Fitting a nanobody to a helical surface of shikimate kinase

The surface covered by this nanobody was a mostly helical patch of shikimate kinase from Corynebacterium glutamicum, where nonpolar side chains lay among glutamates and a loop supplied a lysine. All structures were predicted, and every verdict on binding was computed from them rather than measured.

The target sequence was: MLLPIVVLVGLPGAGKSTIGRRLARALNTELVDSDELIERATGKACGAVFSELGEPAFRELEAIHVAEALKSSGVVSLGGGSVLTESTRELLKGQDVVWIDVPVEEGIRRTANERSRPVLQAADPAEHYRNLVKVRTPLYEEVATYRLRTNNRSPQQVVAAVLHHLEID

The starting nanobody was: QVQLQESGGGLVQAGGSLRLSCAASGTTFAGINLGWYRQAPGKQREWVAGILSGGATIYADFVKGRFTISRDNAKNTVFLQMNSLKPEDTAVYYCNRLSSNPNSADLPWGKGTQVTVSS

Numbering ran sequentially along each chain, not by an antibody scheme. At the start, the binder's second variable loop, CDR2, made most of the contacts. Its Leu52 lay against target Leu53, Ala57 and Leu61, and its Ile58 against target Lys44, Val49, Glu52 and Leu53. Its Ser53 hydrogen-bonded to target Glu60, and its Tyr59 made a backbone hydrogen bond with target Lys44. In the framework, Trp47 touched target Thr42 and Lys44, and Asp61 formed a salt bridge with that lysine. From CDR3, Ser100 reached target Leu37 and Glu68. All substitutions were made in the binder, each trial starting from the best design so far.

Trial 1 made Asn33Pro + Asn103Glu, and predicted binding was greatly improved. In CDR1, Asn33 had only grazed target Glu60, Leu61 and Ile64, whereas proline settled against Ile64, as did the binder's Leu98. A nonpolar ring plausibly suited that isoleucine better than an amide. Position 103 in CDR3 had no steady contact before or after, although its contribution could not be separated. Both substitutions were carried forward.

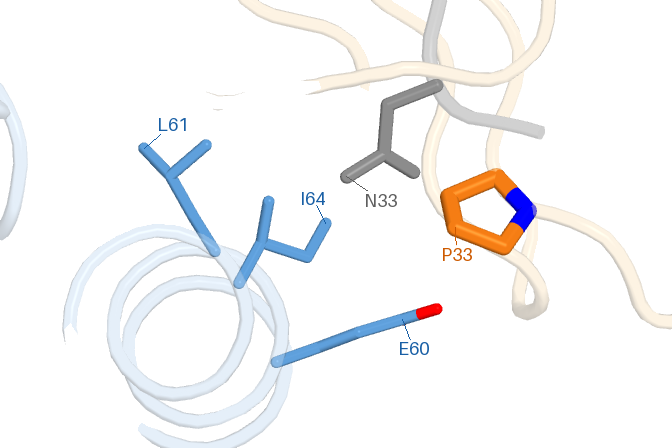
Asn33Pro is shown with the old side chain in gray, the new one in orange, and target Glu60, Leu61 and Ile64 in blue. Each close-up shows one of several predicted models, with close polar atoms joined by dashes; the text follows the consensus of the predictions, so the two can differ.

In trial 2, Ile32Tyr + Leu98Tyr improved predicted binding. Leu98 in CDR3 had rested on target Ile64 alone, but tyrosine spanned Leu61, Ile64 and His65 and hydrogen-bonded to the histidine. A broad ring with a polar tip seemed well matched to this partly nonpolar site. Position 32 in CDR1 held no steady contact with either side chain. Both tyrosines became part of the best design so far.

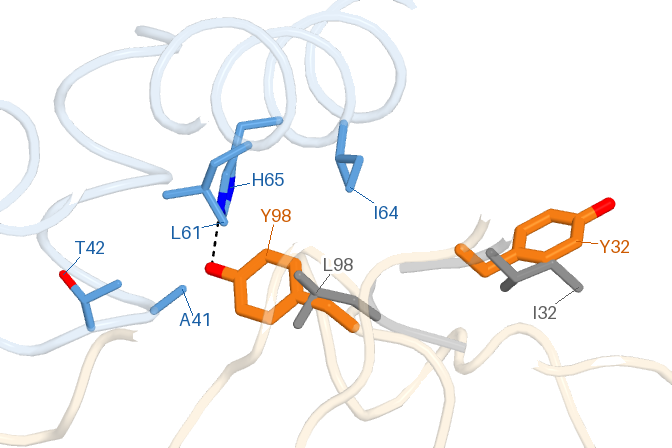
Leu98Tyr and Ile32Tyr are shown with target Ala41, Thr42, Leu61, Ile64 and His65.

Trial 3 introduced Ser100Glu + Asn101Arg, which greatly reduced predicted binding. Ser100 had hydrogen-bonded to target His65. Glutamate lost that bond and put a negative charge beside target Glu68, probably causing repulsion. Arginine might have paired with Glu68, which Asn101 had brushed, but it found no steady partner. The pair was discarded.

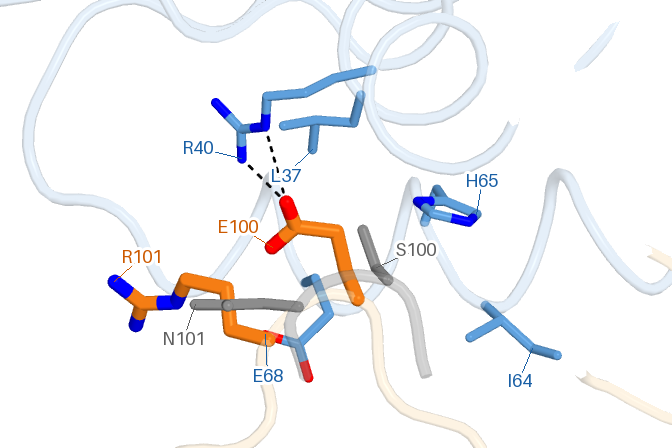
Ser100Glu and Asn101Arg appear with target Leu37, Arg40, Ile64, His65 and Glu68.

With Ser53Thr + Tyr59His in trial 4, predicted binding was essentially unchanged. Threonine retained a hydroxyl and the hydrogen bonds to target Glu60, adding some packing there. Histidine preserved the backbone hydrogen bonds to target Lys44 and Glu52, which need no particular side chain. The best design so far stayed in place.

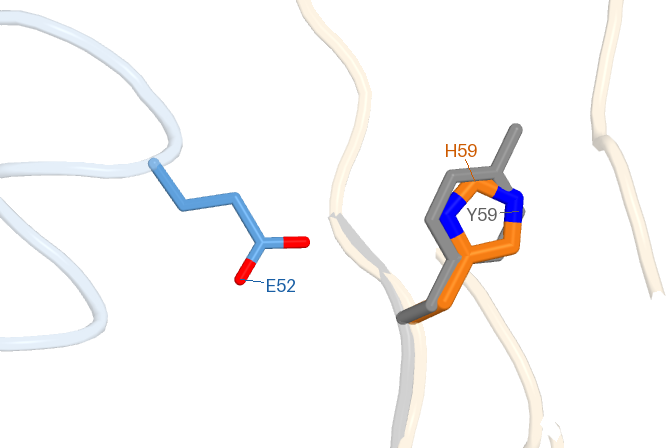
Tyr59His is drawn beside target Glu52.

Trial 5 tested Pro33Phe + Tyr98Ile, and predicted binding was sharply reduced. Both original residues had leaned on target Ile64, and the tyrosine had also engaged Leu61 and His65. The variant could not be placed reliably on the target, so no new contacts could explain the result, and it was dropped.

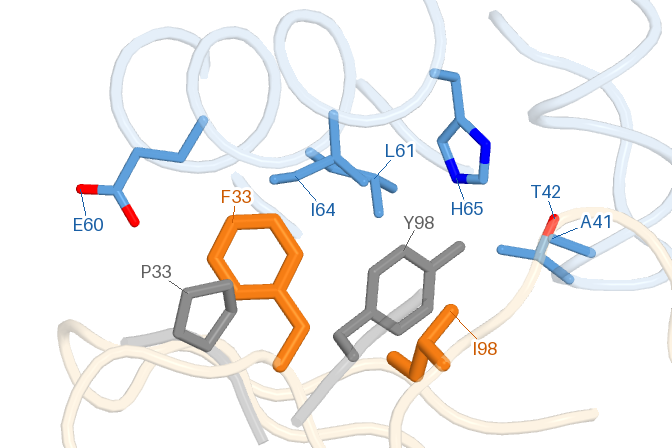
Tyr98Ile and Pro33Phe are shown with target residues including Glu60, Leu61, Ile64 and His65.

Leu52Ile + Ser104Tyr, in trial 6, reduced predicted binding. Isoleucine kept contact with target Leu53, Ala57 and Glu60 but lost Leu61. Ser104 had skimmed target Glu68, while tyrosine made no lasting contact. Hydrogen bonds from binder Tyr59 to target Glu52 and from binder Ser100 to target His65 also disappeared, suggesting a shift in how the loops sat. Neither substitution was kept.

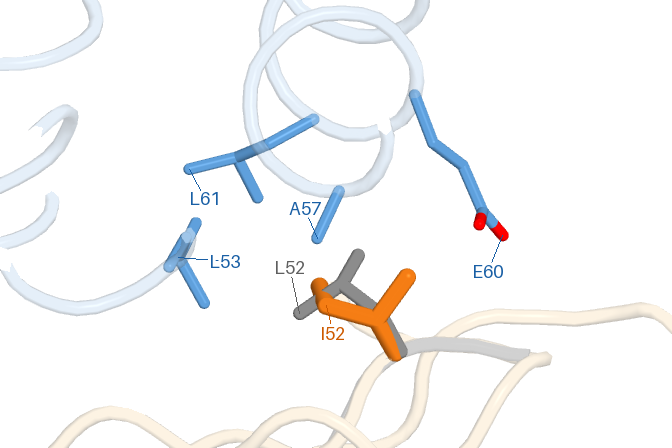
Leu52Ile appears among target Leu53, Ala57, Glu60 and Leu61.

Trial 7 combined Ser53Arg + Tyr98Glu and greatly reduced predicted binding. No dependable pose emerged, and the variant was set aside. A likely reason was that it disturbed two anchors at once, replacing the small hydroxyl that bonded to target Glu60 and putting a charge where a ring had covered target Leu61 and Ile64.

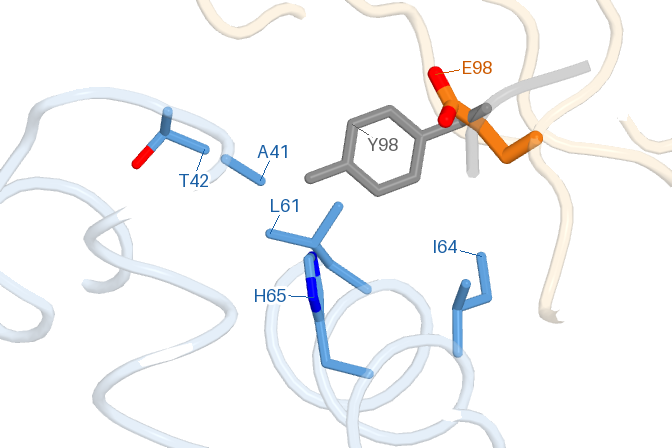
Tyr98Glu is laid onto the earlier design's pose, with target Leu61, Ile64 and His65 among the residues drawn.

After Ala56Pro + Ile58Thr in trial 8, predicted binding was reduced. Proline sat more fully against target Leu53 and Ala57 than alanine had. Threonine gained a hydrogen bond to target Glu52 but gave up isoleucine's packing against Lys44 and Val49. The new contacts apparently did not repay the lost nonpolar surface, and the pair was not retained.

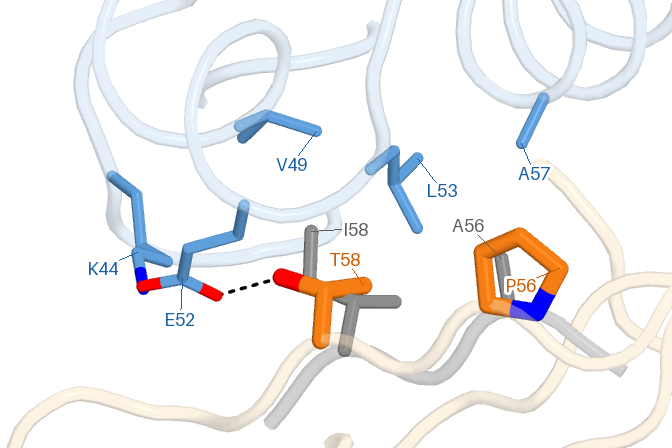
Ile58Thr and Ala56Pro are drawn with target Lys44, Val49, Glu52, Leu53 and Ala57.

Trial 9 made Ile58Tyr + Tyr59Gln, leaving predicted binding much reduced. Glutamine kept the backbone hydrogen bonds of position 59. Tyr58 reached target Thr42 and Leu61 but, like threonine, lost Lys44 and Val49. This suggested that fitting that particular spot mattered more than reaching farther, though the two substitutions were not tested apart. Both were discarded.

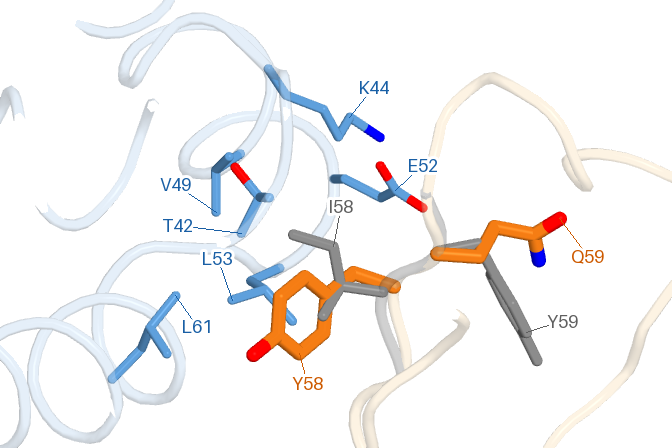
Ile58Tyr and Tyr59Gln are shown with target Thr42, Lys44, Val49, Glu52, Leu53 and Leu61.

In trial 10, Tyr98Val + Ser99Leu greatly reduced predicted binding. Valine, presumably too short, held none of tyrosine's contacts with target Leu61, Ile64 and His65. Ser99 had only grazed target Ile64, and although leucine now met target Leu61, binder Leu52 lost its own contact there. The best design so far stood.

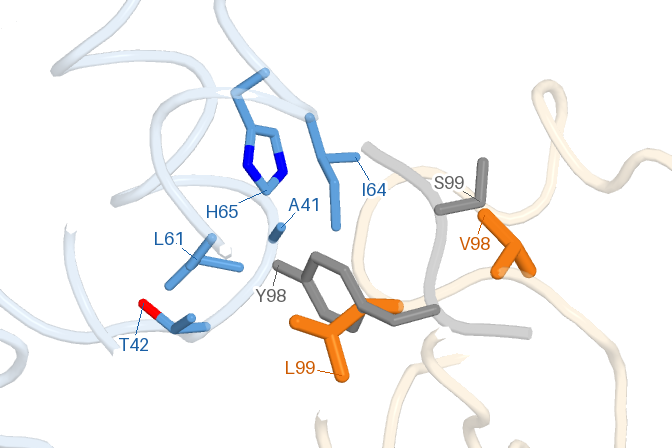
Tyr98Val and Ser99Leu appear with target Ala41, Thr42, Leu61, Ile64 and His65.

Trial 11 paired Pro33Leu + Tyr98Ile, and predicted binding was strongly reduced. Leucine extended the contact at position 33 from target Ile64 to Glu60 and Leu61 as well. Ile98, however, only brushed the residues that tyrosine had covered and could not replace its hydrogen bond to target His65. Extra packing from CDR1 seemed unable to compensate, and the variant was dropped.

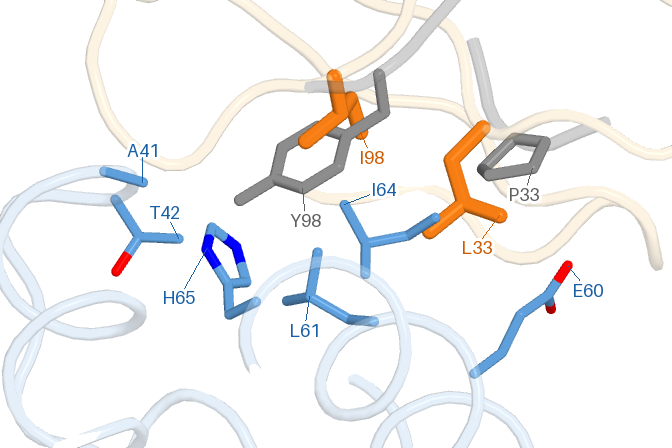
Tyr98Ile and Pro33Leu are drawn with target residues including Glu60, Leu61, Ile64 and His65.

With Leu52Glu + Ser53Asp in trial 12, predicted binding was greatly reduced. The variant had no trustworthy pose and was rejected. Both original side chains had touched target Glu60, so two carboxylates there would probably have been repelled. One would also have faced the nonpolar target residues Leu53, Ala57 and Leu61, where burying a charge should be costly.

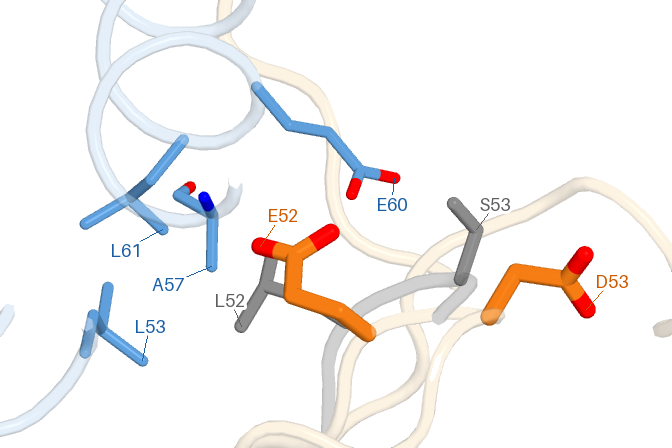
Leu52Glu and Ser53Asp are laid onto the earlier design's pose beside target Leu53, Ala57, Glu60 and Leu61.

Trial 13 introduced Leu52Ala + Asn101Leu, which improved predicted binding. Alanine kept only target Ala57 among leucine's partners, while Leu101 lay against target Glu68, which asparagine had scarcely reached. Elsewhere, binder Pro33 gained target Leu61, binder Ala56 gained target Leu53, and binder Ser104 hydrogen-bonded to Glu68, although the backbone bond from binder Tyr59 to target Glu52 was lost. The smaller residue may have let its neighbors settle closer, or the new leucine may have supplied the gain. Both were carried forward.

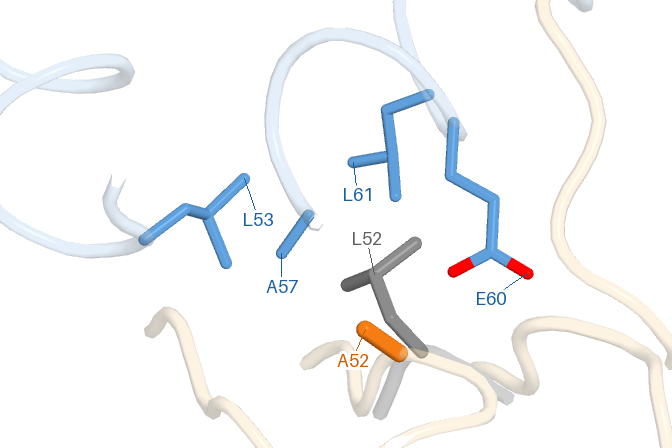
Leu52Ala is shown among target Leu53, Ala57, Glu60 and Leu61.

Ile58Leu + Tyr98Ile, in trial 14, sharply reduced predicted binding. Leu58 retained all of isoleucine's partners and added target Thr42. Ile98 made only glancing contact with target Leu61 and Ile64 and lost His65 altogether. The contacts therefore pointed to the missing tyrosine as the likelier cause, and neither substitution was kept.

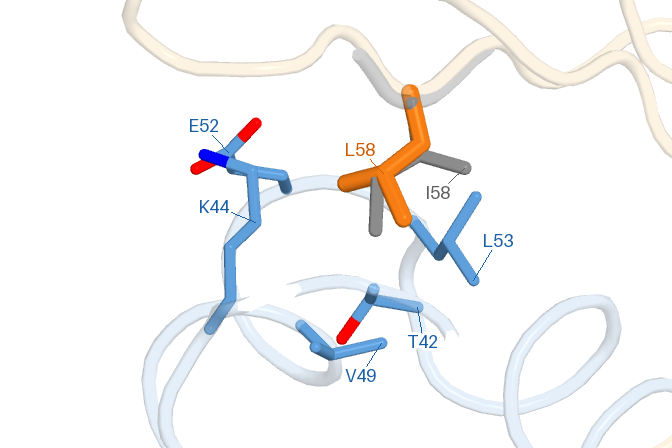
Ile58Leu appears with target Thr42, Lys44, Val49, Glu52 and Leu53.

Trial 15 tested Pro33Phe + Ser104Asp and left predicted binding about the same. Phenylalanine kept proline's partners, added target Leu53 and made a backbone hydrogen bond to Glu60. Aspartate exchanged serine's hydrogen bond to target Glu68 for a close approach of like charges, so a gain and a loss may have cancelled. The variant was not adopted, but its tolerance of Phe33 suggested that Tyr98Ile had been the main problem in trial 5.

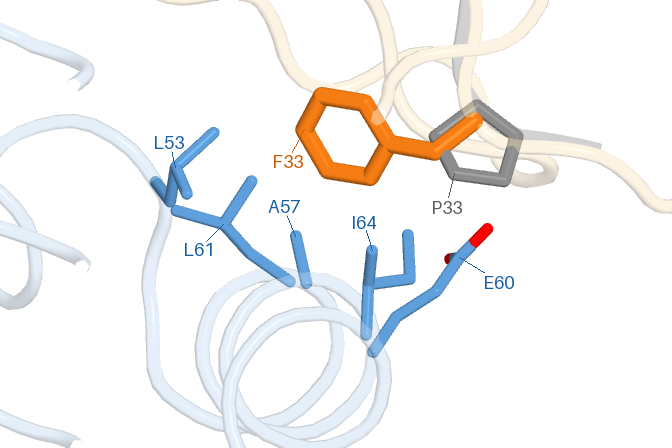
Pro33Phe is drawn with target Leu53, Ala57, Glu60, Leu61 and Ile64.

After Thr57Phe + Tyr98His in trial 16, predicted binding was greatly reduced. Thr57 had lightly touched target Glu52 and Leu53, and the variant's placement was too uncertain to reveal new contacts. Histidine, smaller and more polar than tyrosine, may have covered target Leu61 and Ile64 poorly, but the bulky phenylalanine could also have interfered. The pair was set aside.

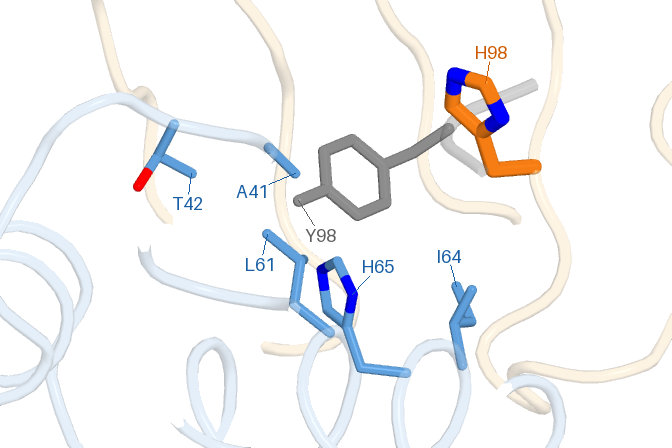
Tyr98His is laid onto the earlier design's pose near target Ala41, Thr42, Leu61, Ile64 and His65.

In trial 17, Tyr59Asp + Ser104His left predicted binding effectively unchanged. Aspartate preserved the backbone hydrogen bond to target Lys44 but brought its charge near target Glu52. Histidine maintained the hydrogen bond to target Glu68 and added packing against it. These effects were presumably small or offsetting, and the best design so far remained.

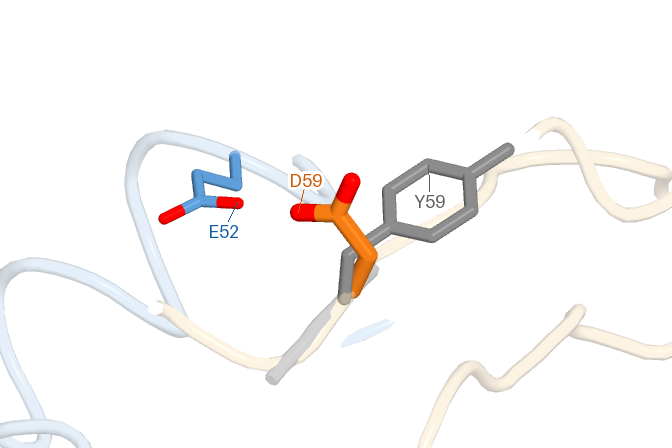
Tyr59Asp is shown beside target Glu52.

Trial 18 made Thr57Ile + Ile58Val, and predicted binding was greatly reduced. No reliable pose was found, so contacts could not settle the cause. Shortening Ile58 may have loosened its fit against target Lys44, Val49, Glu52 and Leu53. However, both trials that replaced binder Thr57 lacked a reliable pose, so it may have mattered more than its faint contacts implied. This pair was also discarded.

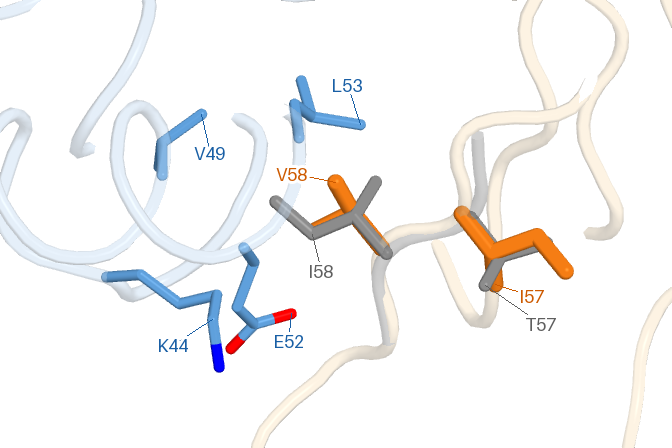
Ile58Val and Thr57Ile are laid onto the earlier design's pose with target Lys44, Val49, Glu52 and Leu53.

The best design overall came from trial 13 and carried Ile32Tyr + Asn33Pro + Leu52Ala + Leu98Tyr + Asn101Leu + Asn103Glu. Its predicted binding was greatly improved over the start, and its interface was modelled with confidence.

Its sequence was: QVQLQESGGGLVQAGGSLRLSCAASGTTFAGYPLGWYRQAPGKQREWVAGIASGGATIYADFVKGRFTISRDNAKNTVFLQMNSLKPEDTAVYYCNRYSSLPESADLPWGKGTQVTVSS

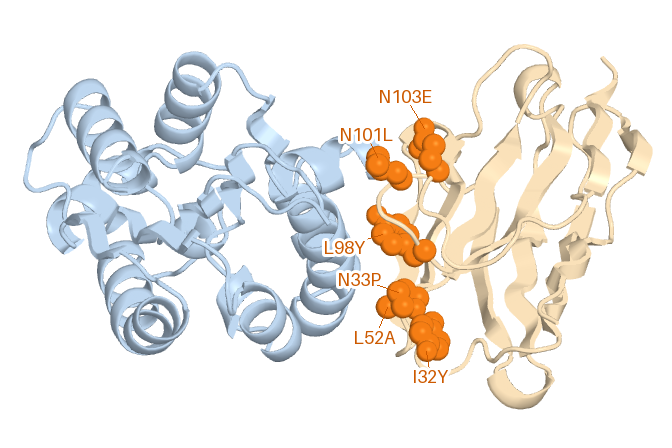
The whole final complex is shown with the target in pale blue, the binder in pale orange, and side chains that differ from the start as orange spheres.

Above all, the predictions favored tyrosine at binder position 98, covering target Leu61 and Ile64 while hydrogen-bonding to His65. Every variant that replaced it fared far worse, though each carried a second substitution. They also favored isoleucine at binder position 58, against target Lys44, Val49, Glu52 and Leu53, and a nonpolar residue such as proline or phenylalanine at position 33, over target Ile64.

Around this core, the favored binder had alanine at 52 together with leucine at 101, a small hydroxyl side chain at 53 for target Glu60, and serine at 100 for target His65. Position 59, which bonded through the backbone, and position 104 tolerated some variety. The predictions argued against disturbing binder Tyr98 or the Thr57 and Ile58 pair, and against acidic side chains at binder positions 52, 53 and 100, where they would face the target's Glu60 or Glu68.